The binder covers a mostly helical surface of a DUF465 domain-containing protein from Adhaeribacter, where nonpolar side chains lie beside serine, asparagine and lysine.

Target: MDKHAKLKELREHLAAFEEETQENNREVAAICQRMLDGKVYGDEANVISQKNSRLKSLEELKIKKRREIKEVESSLQQPLFKS

Starting nanobody: QVQLVESGGGSVQAGGSLRLSCAASGNTSGIILMGWFRQAPGKEREGVAALLLSLGIMYYADSVKGRFTVSLDNAKNTVYLQMNSLKPEDTALYYCAAMDDKYTPPDGETYIFDYWGQGTQVTVSA

Structure prediction before any mutation:
Amino acid sequence: MDKHAKLKELREHLAAFEEETQENNREVAAICQRMLDGKVYGDEANVISQKNSRLKSLEELKIKKRREIKEVESSLQQPLFKS
Amino acid sequence: QVQLVESGGGSVQAGGSLRLSCAASGNTSGIILMGWFRQAPGKEREGVAALLLSLGIMYYADSVKGRFTVSLDNAKNTVYLQMNSLKPEDTALYYCAAMDDKYTPPDGETYIFDYWGQGTQVTVSA
């Protein structure tokens, strides 16, 4: 695979993880705010737990994806003719 | 099993400040959300503030925004509630609460939080 095409793919994956992170943060914030303003029952507690778990997984995925991007970027900066 | 112990309550005049502490002990590794609640005589318990531990995000009731601040000392397993510009209507028994990441079946009551402290009294005089 062309390394520029690989970078585009990796960056698109990272952007998708970032978008999902923002969406999950908004959903948790809405539940937590309702909890403070009123009553929240067990189904919403379960949603907070599941979203928290997914948010932690997304952080790990983003870290891994950033590492993969850095590795490909570094290989594009490697000279074909060492100086 | 998690135990929560509140402290720092007391009596102050309106406009004063107090800092409440909630020390958590026991198996705290599964706690994902901590909150502060209060109950005045003759009123239902109401939410004051919450902290999502993994992301460090804080939430506040509209009635306390700009006056109260939640913070965490992770090394001491202690959550704080800094209460500034206190008003007589802030008078209440203040509870700390914690939510485990385990599912808790509904029973018709509000219990997003699995663990509760015994409370600390805050009294604000005019």

Numbering is sequential along each chain rather than by an antibody scheme. Every structure here, like every gain, loss or tie, is computed rather than measured.

Problem: Do D101F, G108S and F113Y make this a better binder?

Solution: No, a far worse one is predicted. Binder Asp101 had a backbone hydrogen bond with target Ser49, binder Phe113 lay against target Met35, and Gly108 had no steady partner. The candidate cannot be placed reliably, and no single replacement can be blamed.

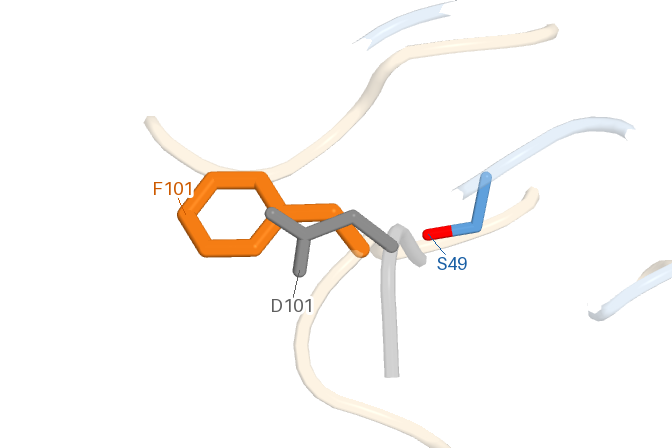
D101F is overlaid on the earlier pose near target Ser49, with the old side chain gray, the new orange and the target blue. Here and below, any dashes link polar atoms that lie close in one sampled model; only those that persist from model to model count as bonds in the text.

Problem: Could you tell me whether Y59F loses or gains affinity?

Solution: Neither, by prediction. The ring keeps target Ala29 and Cys32 and adds Gln33 and Leu36, while contacts with target Ser49 and Lys56 lapse elsewhere. The hydroxyl seems dispensable.

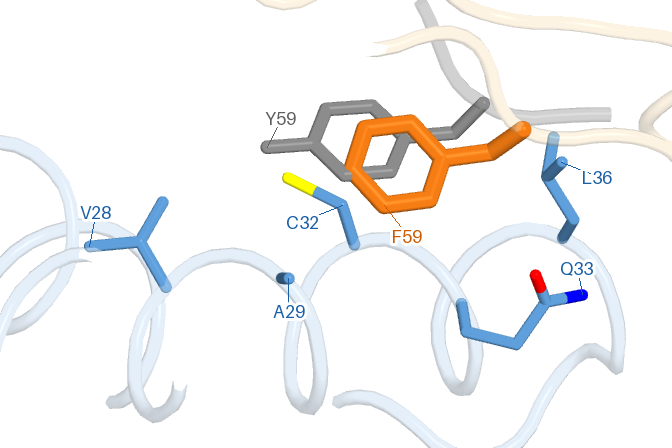
Y59F is shown with target Ala29, Cys32, Gln33 and Leu36.

Problem: I need to at least match the best design so far. Does I32V clear that bar?

Solution: Yes, with a predicted tie. In CDR1, isoleucine rests against target Ser49 and Asn52, whereas the shorter valine only grazes Asn52, apparently at little cost. Ties are not carried forward.

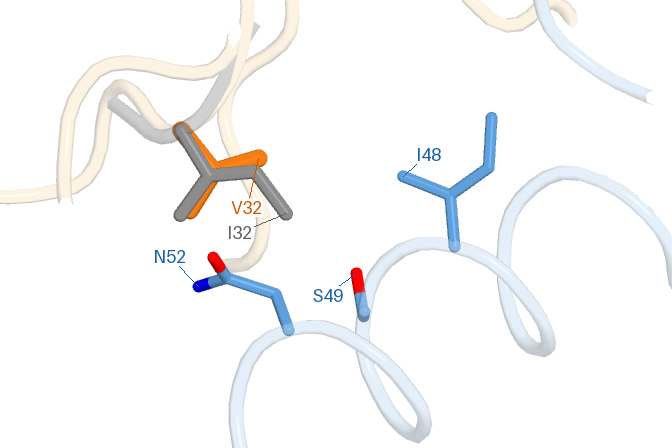
I32V is shown with target Ile48, Ser49 and Asn52.

Problem: Would I32K, D101N and E109I strengthen the grip?

Solution: No, the modelled grip weakens greatly, with no dependable placement. Binder Ile32 and Asp101 both met target Ser49, while Glu109 had no steady contact. Burying lysine's charge may be costly, but that effect is not isolated.

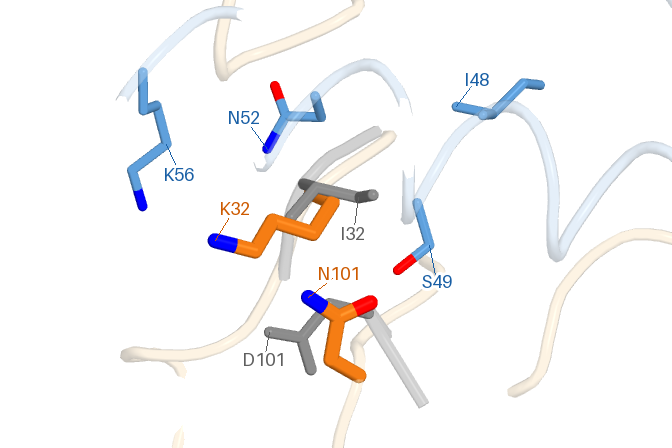
D101N and I32K are overlaid on the earlier pose near target Ser49 and Asn52.

Problem: Tell me whether F113A leaves binding better or worse.

Solution: Worse, as computed. The CDR3 ring lay against target Met35, and without it the binder's placement is uncertain. Alanine is probably too small to cover that nonpolar side chain.

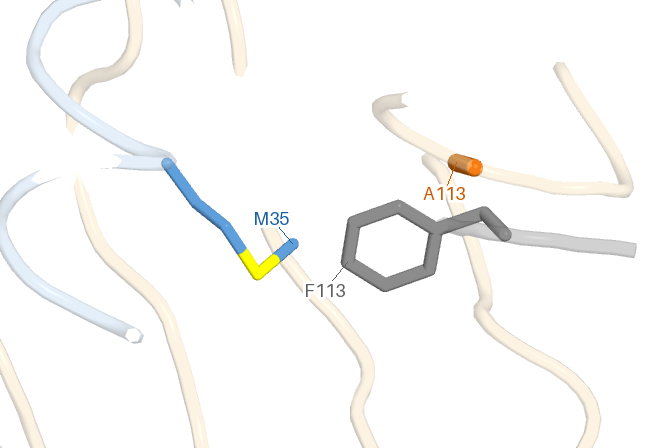
F113A is shown with target Met35.

Problem: Does E109S bring about stronger binding?

Solution: Yes, stronger binding is predicted, and E109S is kept. Neither side chain at this CDR3 position steadily touches the target, and binder Tyr60 loses its backbone hydrogen bond with target Gln33. The contacts do not explain the gain.

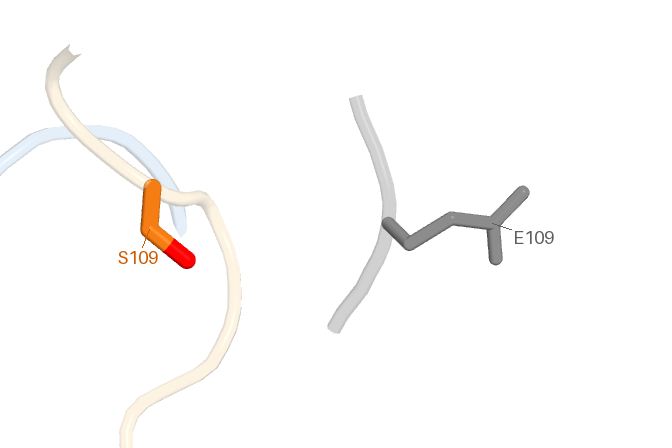
E109S is shown with the old binder overlaid on the new pose and no target residue nearby.

Problem: Does L33Y make the E109S design a better binder?

Solution: No, it is predicted to be far worse. Leu33 in CDR1 touched target Met35, and the tyrosine candidate finds no trustworthy placement. A large ring with a polar tip may not fit this nonpolar spot.

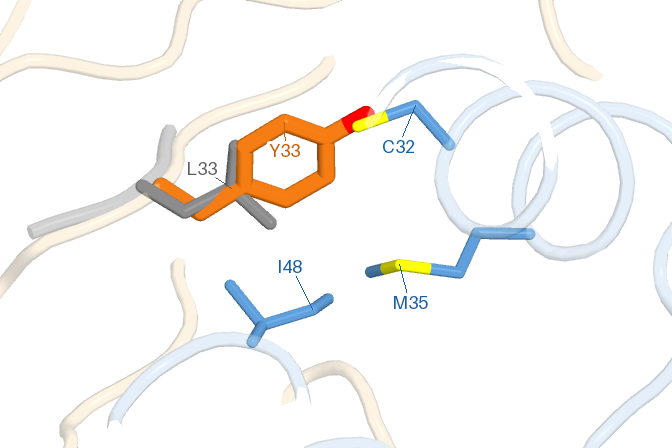
L33Y is shown with target Cys32, Met35 and Ile48.

Problem: Could you say whether I32Y, L33F and I112L together lose or gain affinity?

Solution: Predicted affinity falls sharply. Binder Ile32 met target Ser49, binder Leu33 met target Met35, and binder Ile112 nestled among target Met35, Val40, Ala45 and Ile48. The new rings may crowd the interface, but the candidate's placement is too uncertain to tell.

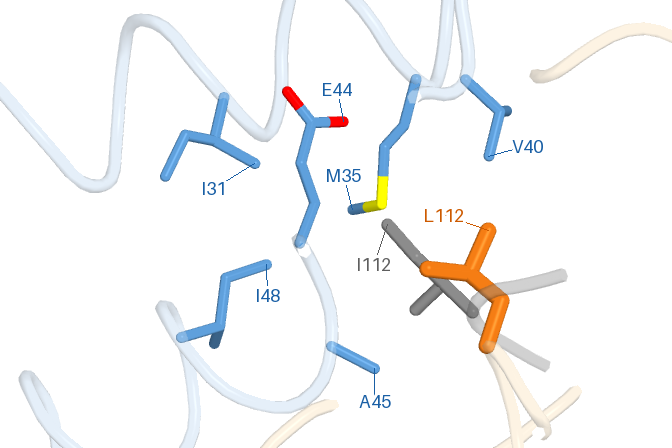
I112L is shown with target Met35, Val40, Ala45 and Ile48.

Problem: Does a candidate with I32L, D101H and G108T at least equal the best design so far?

Solution: No, its predicted binding falls short. Leu32 adds target Asn52 to the Ser49 contact, His101 turns a faint touch on target Ser49 into a backbone hydrogen bond, and position 108 stays unengaged. However, binder Ile112 loses target Ile48, a nonpolar contact that may outweigh those additions.

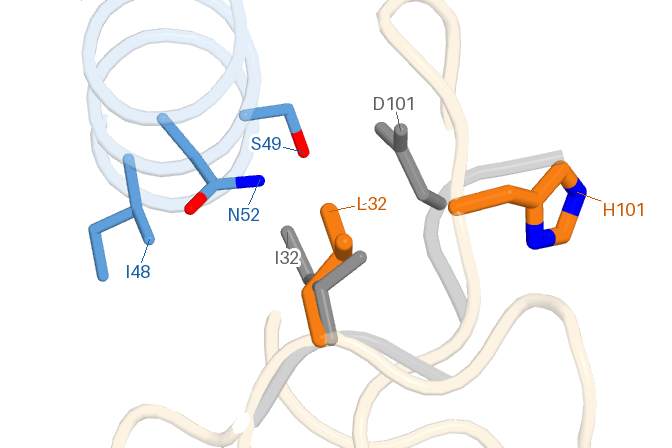
I32L and D101H are shown with target Ile48, Ser49 and Asn52.

Problem: Would L52R, Y59L and I112M tighten the binder's hold?

Solution: No, the computed hold weakens. Where binder Leu52 brushed target Val28 and Asn52, arginine presses on Val28 and hydrogen-bonds to target Asn25. Leu59 retains target Ala29 and Cys32. Met112 keeps target Met35 and Ile48 but loses Val40 and Ala45. That loss may matter, though contacts also come and go elsewhere.

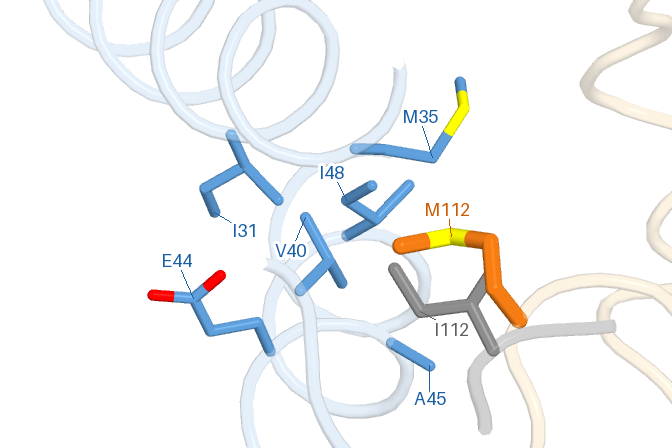
I112M is shown with target Met35, Val40, Ala45 and Ile48.

Problem: Tell me whether M99L makes binding better or worse.

Solution: Neither; modelled binding is about equal. Both nonpolar side chains reach from CDR3 to target Ala45 and Ile48. Binder Leu33 and Phe37 pick up target Cys32 and Met35, respectively, without evident benefit.

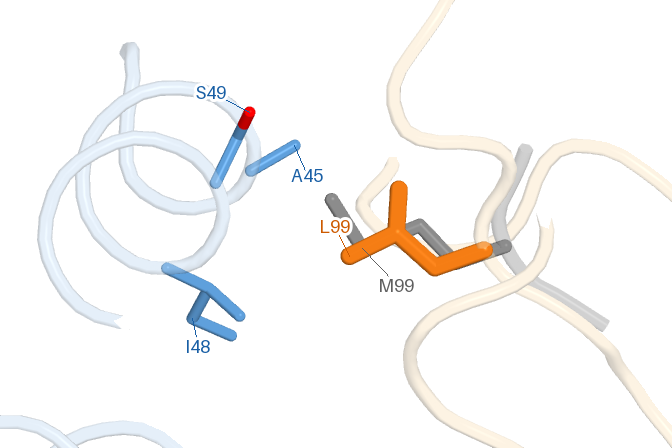
M99L is shown with target Ala45, Ile48 and Ser49.

Problem: Does T104N produce stronger binding?

Solution: No, predicted binding matches the best design so far. Neither residue at this CDR3 position has a lasting target contact, which probably explains the tie.

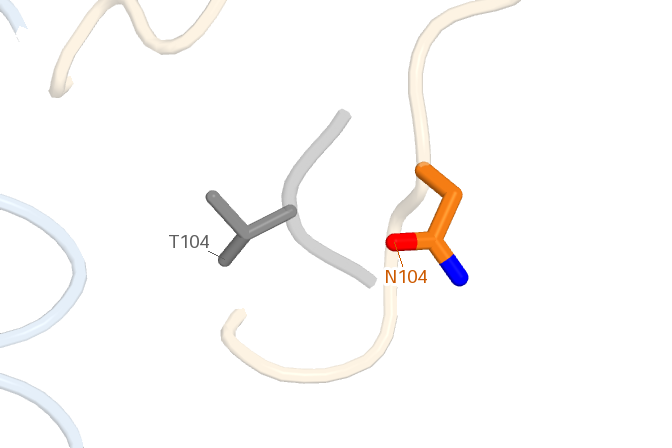
T104N is shown with the old binder overlaid on the new pose and no target residue nearby.

Problem: Does T104Q make a better binder?

Solution: No, the prediction is much the same. The longer amide also finds no steady partner, and binder Ile32 slips off target Ser49 without apparent penalty.

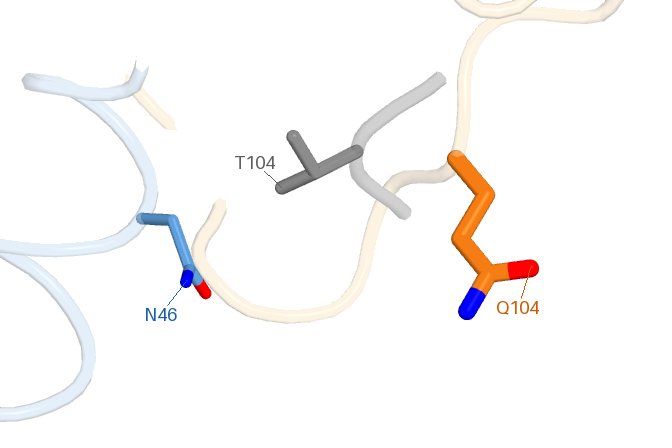
T104Q is shown with target Asn46.

Problem: I'd be grateful to know whether D101E loses or gains affinity.

Solution: Neither is expected. Aspartate and glutamate both merely skim target Ser49, so extending the same charge seems to offer nothing.

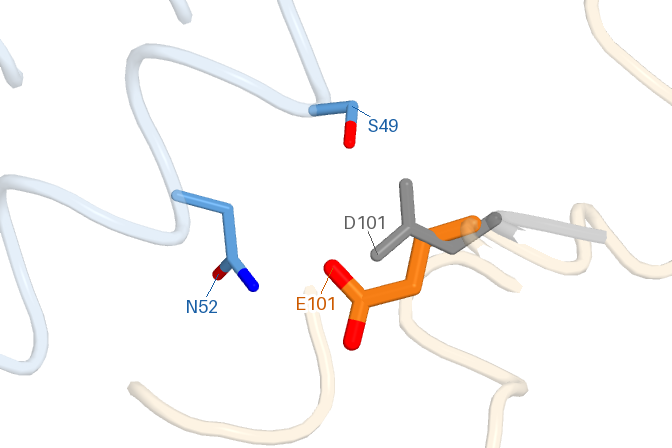
D101E is shown with target Ser49 and Asn52.

Problem: I need a binder no worse than the best design so far. Does L55F qualify?

Solution: Yes, it surpasses that design in prediction and is kept. The binder's CDR2 leucine touched the target's own Leu55, and phenylalanine also reaches target Lys56, plausibly lying along its hydrocarbon stem. Elsewhere, binder Leu33 gains target Cys32, while binder Ser54 loses its hydrogen bond to target Asn52.

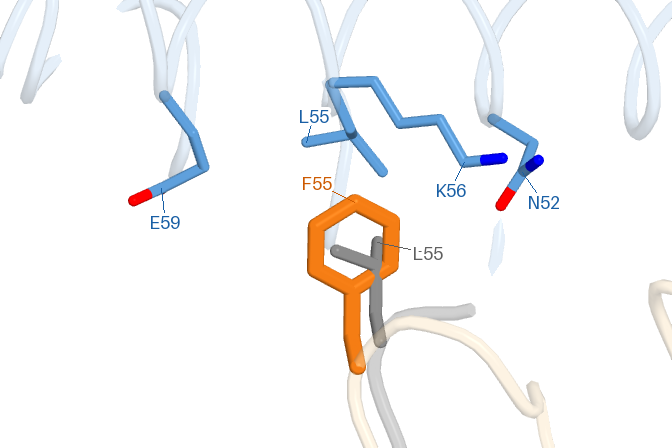
L55F is shown with target Leu55 and Lys56.

Problem: Would M99L, Y111D and F113M strengthen the grip?

Solution: Yes, predicted binding strengthens, and all three are kept. Leu99 holds target Ile48 but releases Ala45, Asp111 gives up tyrosine's glancing touch on target Ala45, and Met113 still covers target Met35. Binder Ile32 gains target Ile48. M99L alone tied earlier, so the gain may come from the other replacements or the combination.

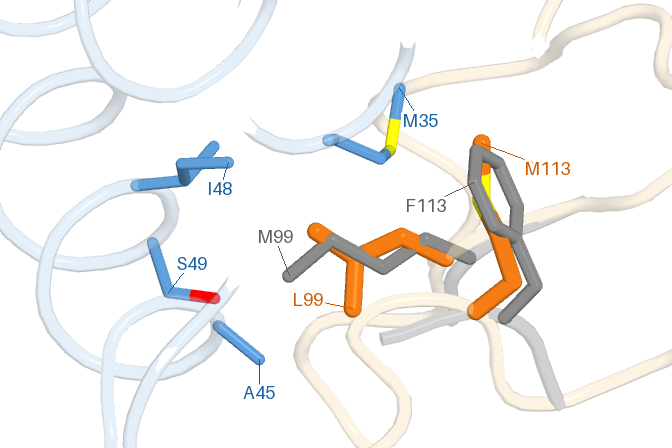
M99L and F113M are shown with target Met35, Ala45 and Ile48.

Problem: Tell me whether F55Y leaves binding better or worse.

Solution: Worse, by prediction. Tyrosine keeps the contacts with target Leu55 and Lys56 and adds hydrogen bonds to their backbone, so contacts alone do not explain the loss. Perhaps those bonds fail to repay stripping water from the hydroxyl.

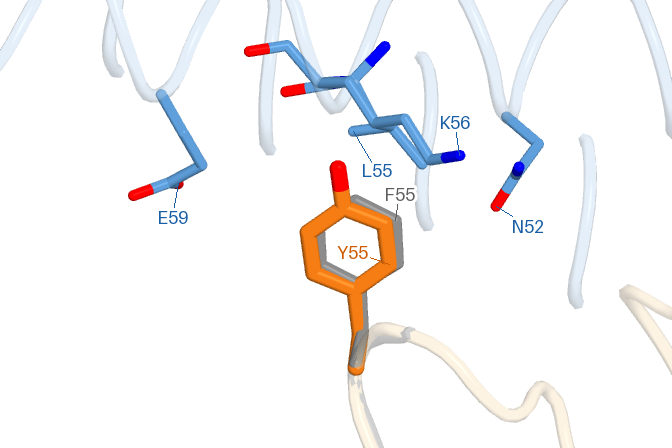
F55Y is shown with target Leu55 and Lys56.

Problem: Do T104Q, D107P and G108D bring about stronger binding?

Solution: No, computed binding stays level. These CDR3 positions lack steady target contacts before and after, which may be why they tolerate changes in shape and charge.

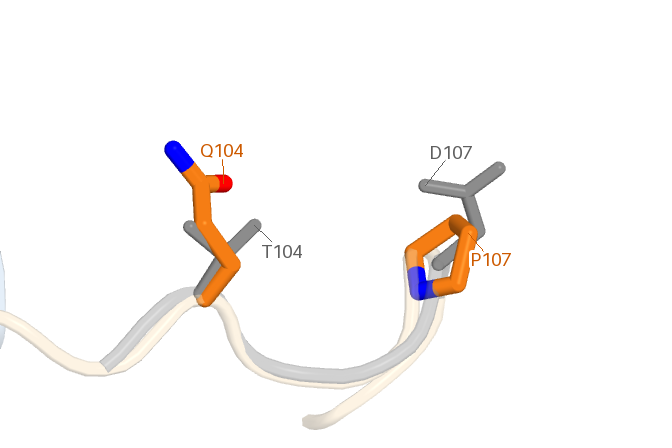
T104Q and D107P are shown with no target residue nearby.

Problem: Does I32Y make this a better binder?

Solution: No, a far worse one is predicted. Tyrosine keeps target Ile48, Ser49 and Asn52 and hydrogen-bonds to the backbone of target Ala45. But binder Ile112 loses target Ala45 and Ile48, and binder Leu33 loses target Cys32, suggesting that the ring displaces its neighbours.

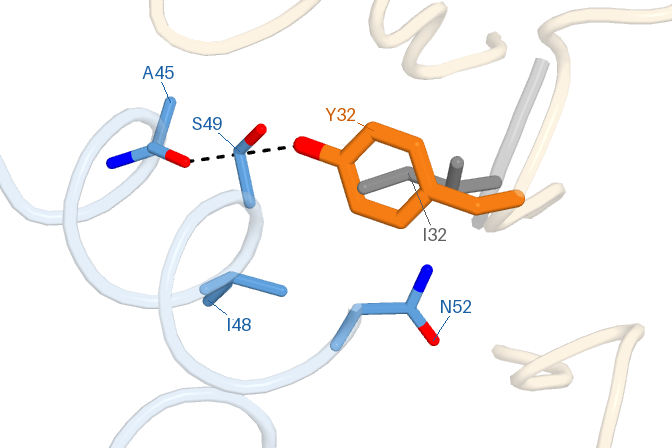
I32Y is shown with target Ala45, Ile48, Ser49 and Asn52.

The best design overall carries L55F, M99L, E109S, Y111D and F113M. It is predicted to bind far better than the start, with a confidently modelled interface.

Final sequence: QVQLVESGGGSVQAGGSLRLSCAASGNTSGIILMGWFRQAPGKEREGVAALLLSFGIMYYADSVKGRFTVSLDNAKNTVYLQMNSLKPEDTALYYCAALDDKYTPPDGSTDIMDYWGQGTQVTVSA

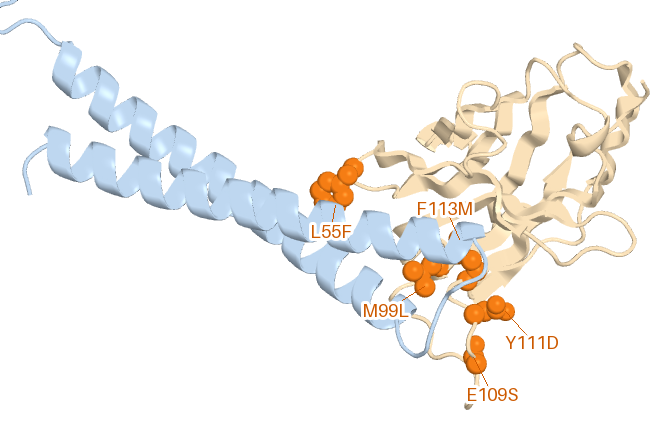
The final complex shows the target in pale blue, the binder in pale orange and the side chains that differ from the start as orange spheres.

The predictions favor a close nonpolar fit around target Met35 and Ile48. Binder Ile112 spans both and also reaches target Val40 and Ala45. Binder Leu33, Phe37 and Met113 surround Met35, while binder Ile32 and Leu99 meet Ile48. On the binder, position 32 suits isoleucine or valine, 33 leucine, 99 leucine or methionine, and 113 a sizeable nonpolar side chain. Isoleucine is the safest choice at 112, though its alternatives appear only alongside other replacements.

Around this core, the predictions favor phenylalanine at binder position 55, against target Leu55 and Lys56, and accept tyrosine or phenylalanine at 59, against target Ala29 and Cys32. The binder's framework adds backbone hydrogen bonds, from Gly47 to target Leu36 and from Tyr60 to target Gln33. Serine is favored at binder position 109 for reasons the contacts leave open.

They argue against tyrosine at binder positions 32, 33 and 55, against alanine at 113, and against giving up nonpolar contact around binder Ile112 for an extra hydrogen bond.